# Reading a minibinder interface, one side chain at a time

A phenylalanine sits in a loop of the target, a nuclear transport factor 2 family protein from Chitinibacteraceae, and two helices of a 76-residue minibinder meet around its ring. The complexes here are models, and every binding outcome is a prediction drawn from them, not a measurement.

Target: MRLTSFVLPFLFTLGMLPALPAQAEISRSDAIAAYLQAWAEKSPAKRQQLLEKAVTEQVQFHDAFSTTRSRKEMDAMIVSTQAQFPGLRGEMVGRLREAGNAALFEWKLYGAEGQTLFFGVDAVSFADDGRLQRIEGFIDTRLQ

Starting binder: MMKLLKALMKVVPAAAKKGETNEEAYQEAKKVKDEMAESEGWTEDEKRKAEHVLLIVKNLIPVFGKLAEKKRRAAQ

Predicted starting complex, target first:
């Protein structure tokens, strides 16, 4: 259901302004893809654009190494991880498994030589616009 | 726990470069973890989380060993 309606705009006077125009929505798959691409992106501007597309501003993230509570903190965590593992690149493995606004997916992170450095499962939840709002990573975990 | 990971990522690649065995590298990593736990006064919860980080790094030790061996062969 779309409703972009801006316009509606003028819609209404005095304290009855409509909700601001809807933000562009993203599919869950596209949000996850942008999120994983951000882990490989060294350009600060491009990485920050990927994260803005992928996650909400107040995204909550937890794994064995880090806890972050915002997109900015997540960006810094990614940069720190890239410094420890040059050439880091990630991908989703298998299919996304969904339940309501939550999902699970398996992932692998590769190093510069193509070797698997980390693998695990993320449990995530999505905001209404499709972006990730909560991510919990379980390193060394497989779905099978 | 990122501080611990950073410390271990100094020790483990260095051990591989020196030609240490996987077990020797693991024991050095464990020693670093134990020393940090004591010097920083970690709670039991922090110690438990650190054990998990150490096990993740243990899985990386053979990866760094192979990379170091490959680089030594390329330099011959």
């Amino acid at each position: 259901m779309r409703l972009t309606s801006f316009v509606l705009p003028f819609l209404f006077t005095l304290g009855m302004l409509p909700a601001l125009p809807a933000q562009a929505e993203i599919s869950r798959s596209d949000a996850i893809a942008a999120y994983l691409q951000a882990w490989a992106e060294k350009s600060p501007a491009k990485r920050q654009q990927l994260l803005e597309k992928a996650v909400t501003e107040q995204v909550q993230f937890h794994d064995a190494f880090s806890t972050t509570r915002s997109r900015k903190e997540m960006d810094a965590m990614i940069v720190s991880t890239q410094a420890q593992f040059p050439g880091l690149r990630g991908e989703m493995v298998g299919r996304l498994r969904e339940a309501g606004n939550a999902a699970l997916f398996e992932w692998k992170l590769y190093g510069a030589e193509g070797q698997t450095l980390f693998f695990g499962v993320d449990a995530v939840s999505f905001a209404d616009d499709g972006r990730l709002q909560r991510i919990e990573g379980f390193i060394d975990t497989r779905l099978q | 726990m990122m501080k611990l990971l950073k410390a271990l990522m100094k020790v483990v690649p260095a051990a591989a470069k020196k030609g240490e065995t996987n077990e020797e590298a693991y024991q050095e990593a464990k020693k670093v973890k134990d020393e940090m736990a004591e010097s920083e006064g970690w709670t039991e919860d922090e110690k438990r989380k650190a054990e998990h980080v150490l096990l993740i790094v243990k899985n990386l030790i053979p990866v760094f060993g192979k990379l170091a061996e490959k680089k030594r062969r390329a330099a011959q």

That phenylalanine is the target's F65. Each candidate makes replacements in the binder and is compared with the working design, the best so far.

## Helix 3 and the hydrophobic patch

The binder's I56 packs against the target's F65, F118 and I139. Where does I to V at position 56 belong: stronger binder, weaker binder, or no change?

Result: A weaker binder, by prediction. Valine reaches the same three residues, but with one carbon fewer it probably fills the space less snugly.

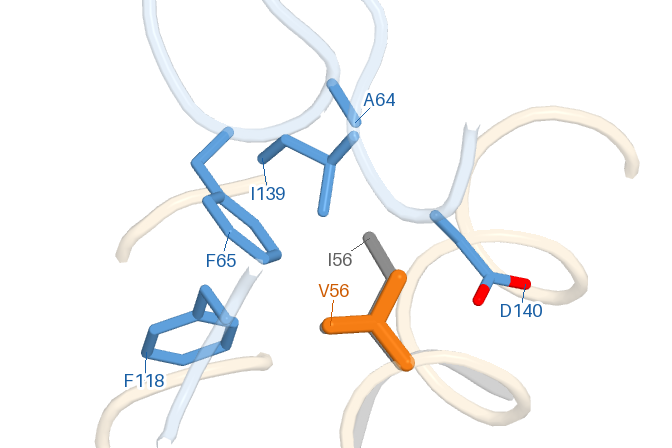
I to V at position 56 near target F65, F118 and I139, with the old side chain gray, the new one orange and target residues blue. Only one of the repeated predictions is pictured each time, with dashes for its possible hydrogen bonds; the text goes by what most predictions agree on, which may be fewer bonds.

Farther along helix 3, L67 rests on the target's E113. Suppose I to L at position 56 and L to F at position 67 are introduced together. What happens to binding?

Result: It is predicted to weaken. L56 leaves F118 for the target's D140 and T141, with a hydrogen bond to the T141 backbone. F67 still meets E113, while the binder's N59 loses its hydrogen bond to D140. Either replacement could be responsible.

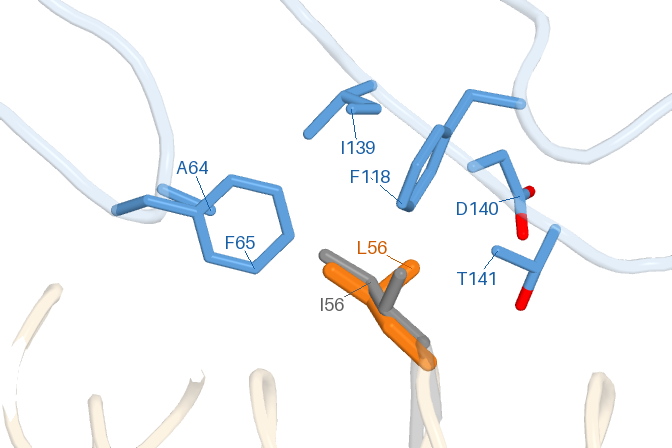
I to L at position 56, with target F65, F118, I139 and T141.

Is the binder improved by I to L at position 56 if its partner is instead L to A at position 67, beside E113?

Result: It appears not; predicted binding is about the same. L56 shifts as before, and A67 hardly reaches E113. These two candidates differ only at position 67, which suggests that, alongside L56, a bulky ring there costs more than a shortened side chain.

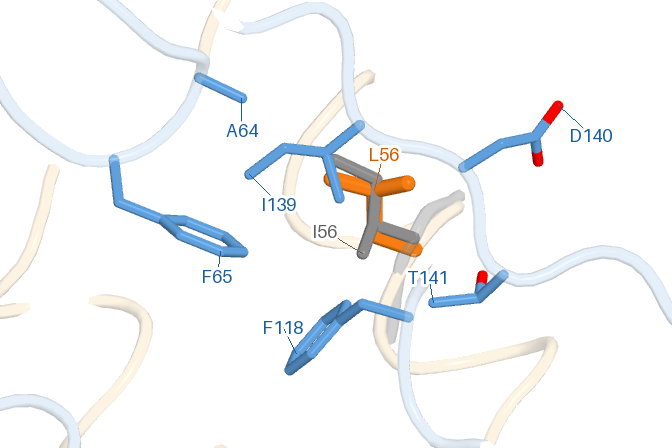
I to L at position 56, among target F65, F118, I139 and D140.

The binder's L55 only grazes the target's D140. Will the target be bound less tightly after L to F at position 55?

Result: Yes, far less tightly in the prediction, which finds no reliable placement for the binder. So marginal a contact does not explain this; the ring may crowd the interface or disturb the binder's own packing.

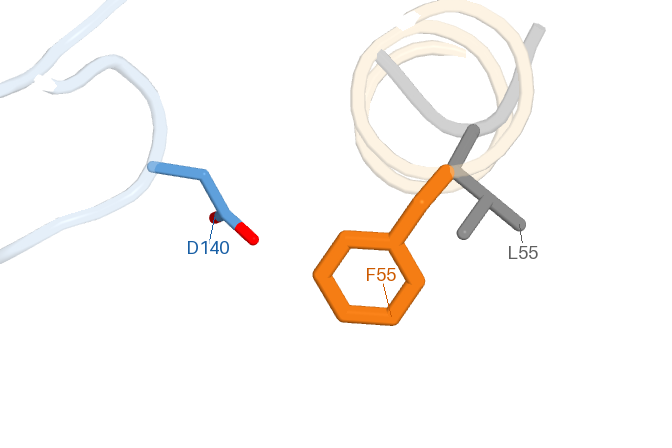
L to F at position 55, beside target D140.

The binder's M2, in helix 1, makes a backbone-to-backbone hydrogen bond with F65, and L60 lies on the target's L117 and F118. Is M to I at position 2, with L to F at position 60, stronger, weaker or unchanged?

Result: Much weaker, as modeled, with no trustworthy complex. Phenylalanine may be too large for the patch, or branched isoleucine may unsettle the start of the helix. The pair cannot tell us which.

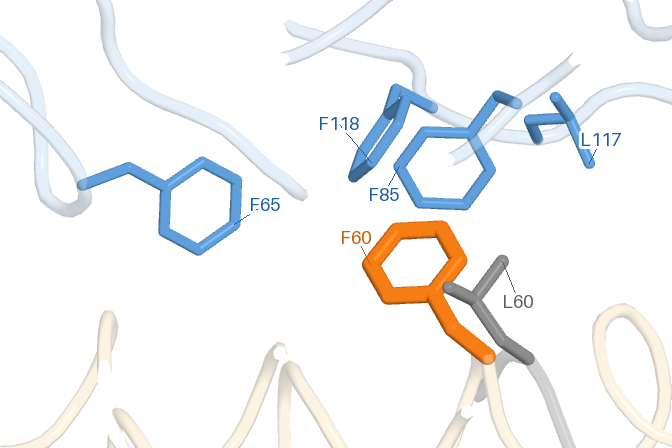
L to F at position 60, with target F65, F85, L117 and F118.

Suppose L to D at position 60 comes alone, at the spot facing L117 and F118. What happens?

Result: Predicted binding falls sharply, and no convincing arrangement emerges. The likely reason is that a charged carboxylate gives up water to sit against these greasy side chains and gets nothing in return.

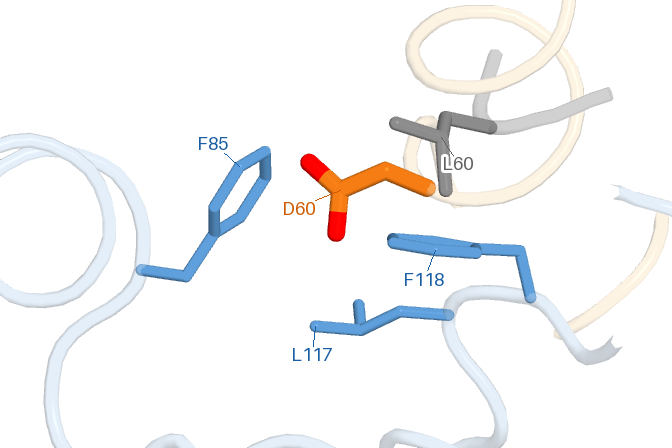
L to D at position 60, facing target F85, L117 and F118.

## The polar edge and the later turns of helix 3

The binder's N59 hydrogen-bonds to the target's D140. Is the binder improved by N to D at position 59?

Result: It appears not; predicted binding is far worse, and the binder cannot be placed with confidence. The shape barely changes, but an amide that can donate a hydrogen bond becomes a negative charge, which D140 presumably repels.

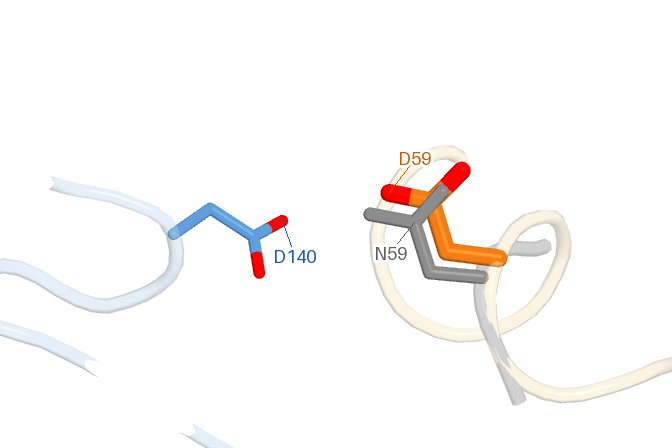
N to D at position 59, laid onto the earlier design's pose beside target D140.

The binder's F64 just brushes the target's F85. Will the target be bound less tightly after F to Y at position 64?

Result: No, the model favors tighter binding. Y64 packs against the target's L117. Tyrosine keeps the ring and adds a hydroxyl, which may suit a partly exposed edge and let the ring settle differently. Y64 joins the working design.

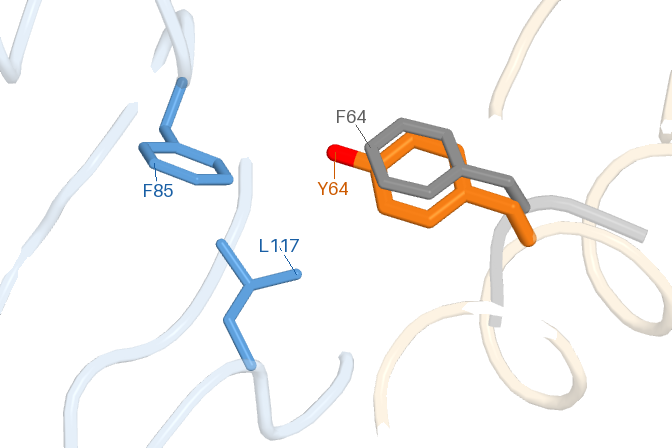
F to Y at position 64, with target F85 and L117.

In this working design, N59 leans on the target's L143. Which bin takes N to Q at position 59: stronger, weaker or unchanged?

Result: Essentially unchanged, by prediction, so asparagine stays. Q59 makes only faint contact with D140. Both neutral amides are tolerated, suggesting that avoiding negative charge here matters more than any one hydrogen bond.

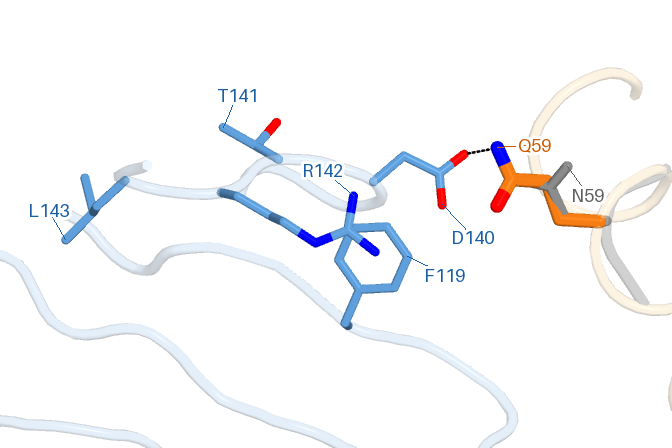
N to Q at position 59, near target D140, T141 and L143.

## Helix 1 and its neighbors across the interface

The binder's K6 packs against Q84, in a target helix, while P13 has no lasting contact. Suppose we make K to A at position 6 and P to R at position 13. How does binding respond?

Result: It is predicted to improve. A6 nearly lets go of Q84, but R13 hydrogen-bonds to both its side chain and its backbone, and M2 gains packing on the target's F65 and T81. Arginine's reach may help, as may removing a proline from a helix, though neither replacement is tested alone. Both are carried forward.

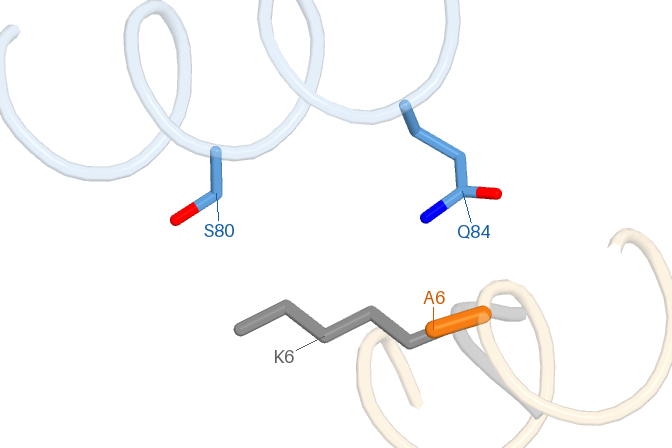
K to A at position 6, beside target S80 and Q84.

The binder's M9 lies against the target's Q84 and F85, and V53, in helix 3, against F65. Is the binder improved by M to S at position 9 with V to S at position 53?

Result: It appears not; modeled binding worsens greatly. The serines still touch F85 and F65, and S53 hydrogen-bonds to the target's A64 backbone, but M2 loses its packing on F65 and Y64 leaves L117. Small polar groups probably cover the two rings poorly.

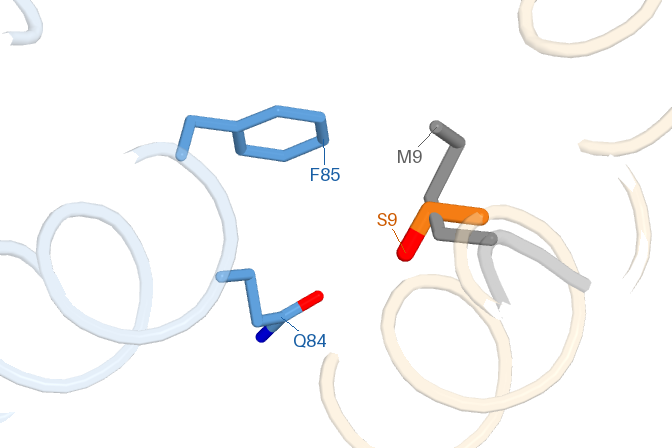
M to S at position 9, with target Q84 and F85.

Besides its backbone bond, M2 now packs on the target's F65, S80 and T81, while L60 touches F85, L117 and F118. Will the target be bound less tightly after M to R at position 2 and L to I at position 60?

Result: No, about equally tightly in the model, and neither is kept. R2 trades F65 for hydrogen bonds to the target's S66, S80 and T81, while I60 retains L117 and F118. Polar contacts may substitute for packing at position 2, and isoleucine preserves leucine's size and greasiness.

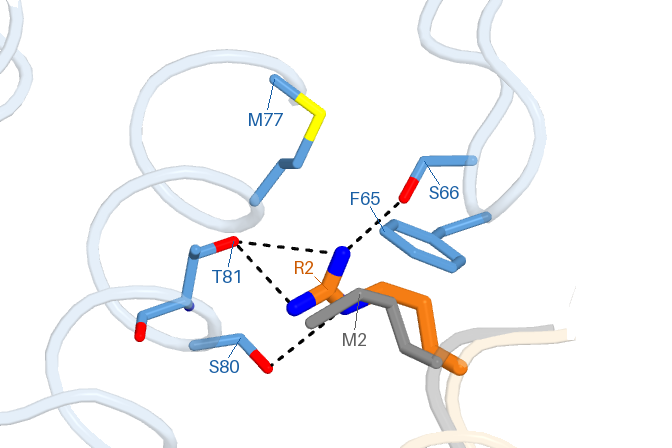
M to R at position 2, with target F65, S66, S80 and T81.

M2 again has those contacts, and L67 rests on the target's E113 and Q115. Is M to Q at position 2, with L to V at position 67, stronger, weaker or unchanged?

Result: No real change is predicted, and the working design stands. Q2 keeps its hold on F65 and adds a hydrogen bond to S66; V67 touches only E113. Both positions seem to have some latitude, though opposing effects could cancel.

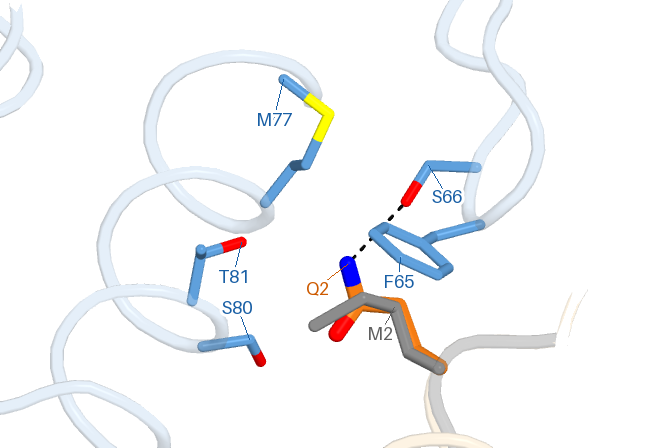
M to Q at position 2, near target F65, S66, S80 and T81.

The binder's L5 packs on F65 and F85, and M9 on Q84 and F85. Suppose L to W at position 5 comes with M to Q at position 9. What follows?

Result: A large loss of predicted binding. W5 adds contact with F118 and a hydrogen bond to Q84, but Q9 scarcely meets F85, and the binder's M1 and M2 lose their backbone bonds to F65. Tryptophan may pry the helix tip away, or position 9 may need a nonpolar side chain.

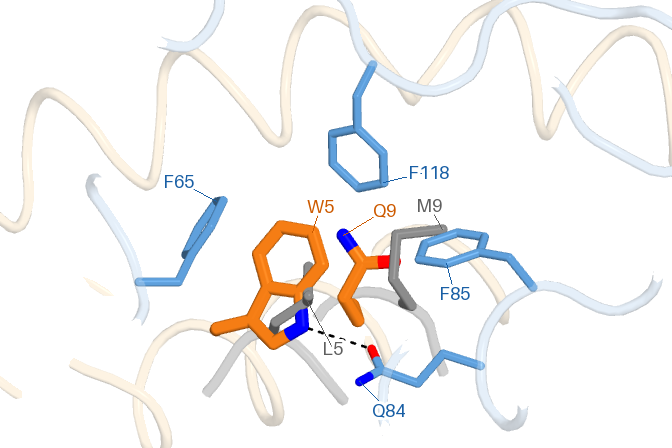
L to W at position 5 and M to Q at position 9, with target F65, Q84, F85 and F118.

## Across both helices

R13 hydrogen-bonds to Q84, and I56 sits against F65, F118 and I139. Is the binder improved by R to T at position 13 with I to V at position 56?

Result: It appears not; predicted binding worsens. T13 makes no sustained contact, while V56 keeps the same three neighbors. Valine is already unfavorable alone in the first candidate, so we cannot say what losing the arginine costs.

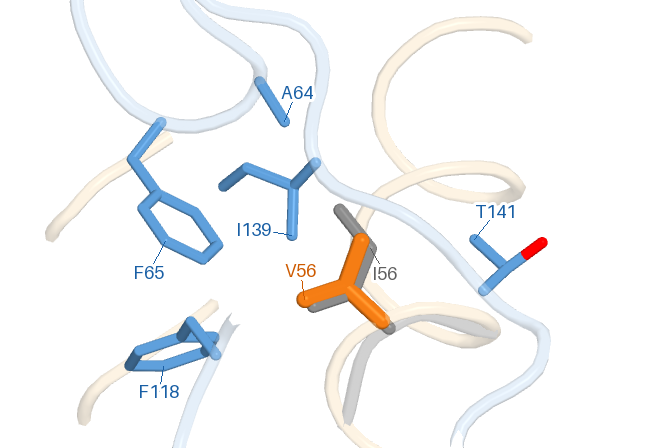
I to V at position 56, with target F65, F118, I139 and T141.

With R13 bonded to Q84 and V53 against F65, will the target be bound less tightly after R to Y at position 13 and V to L at position 53?

Result: Yes, much less tightly by prediction, with no dependable complex to inspect. Tyrosine may fail to reproduce arginine's bonds, or leucine may crowd F65; the two effects are not separated.

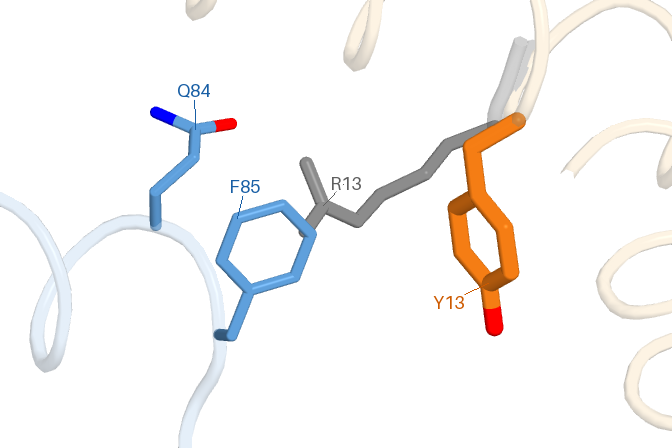
R to Y at position 13, laid onto the earlier design's pose near target Q84 and F85.

The binder's E20, in a loop, has no regular target contact, and V63 packs on the target's Q115. Does E to M at position 20, with V to I at position 63, give a stronger binder, a weaker one, or no change?

Result: A stronger binder, by prediction. M20 stays clear of the target, and I63 still meets Q115, perhaps covering it more fully. N59 bonds to D140 again, while M2 and M9 lose some packing. The contacts do not clearly explain the gain, and both replacements are kept.

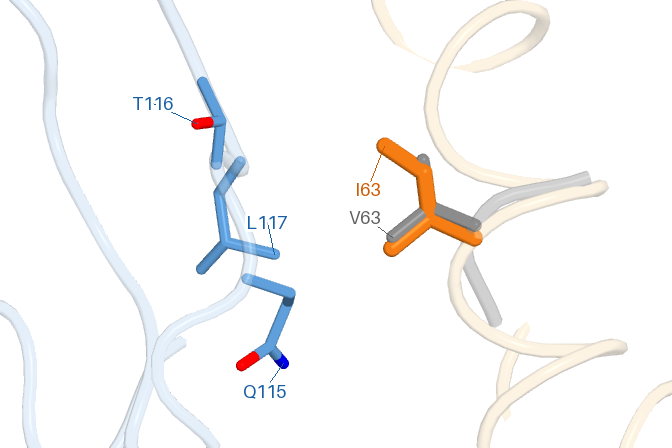
V to I at position 63, with target Q115, T116 and L117.

## What the target asks of a binder

That candidate is the best overall. It carries A6, R13, M20, I63 and Y64, its interface is modeled with confidence, and it is predicted to bind far better than the starting binder.

Final binder: MMKLLAALMKVVRAAAKKGMTNEEAYQEAKKVKDEMAESEGWTEDEKRKAEHVLLIVKNLIPIYGKLAEKKRRAAQ

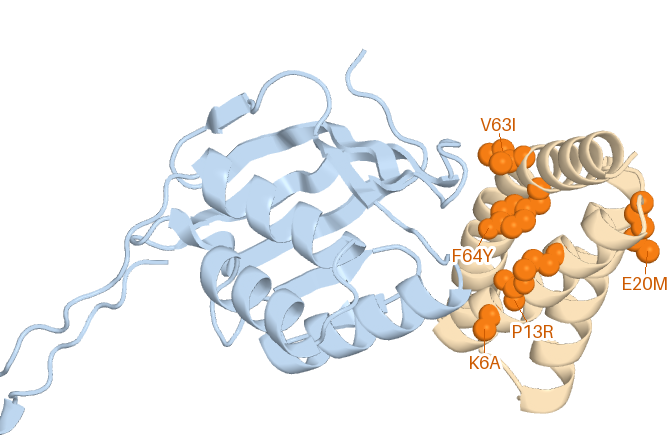
The final complex, with the target pale blue, the binder pale orange and side chains that differ from the start as orange spheres.

The predictions favor medium-sized nonpolar side chains over the target's F65, F85, L117, F118 and I139. In the binder, that means L5, M9, V53, isoleucine rather than valine at 56, and leucine or perhaps isoleucine at 60, with the backbone of the first two residues bonded to F65.

Around this core they favor tyrosine at 64 against L117 and a neutral amide at 59 near D140. R13 beside Q84 and I63 beside Q115 belong to favorable pairs, while positions 2 and 67 accept some variety.

The predictions argue against aspartate at 59 or 60 and phenylalanine at 55. On evidence from paired replacements only, they also discourage large rings at 5, 13, 60 and 67, and polar side chains at 9 and 53.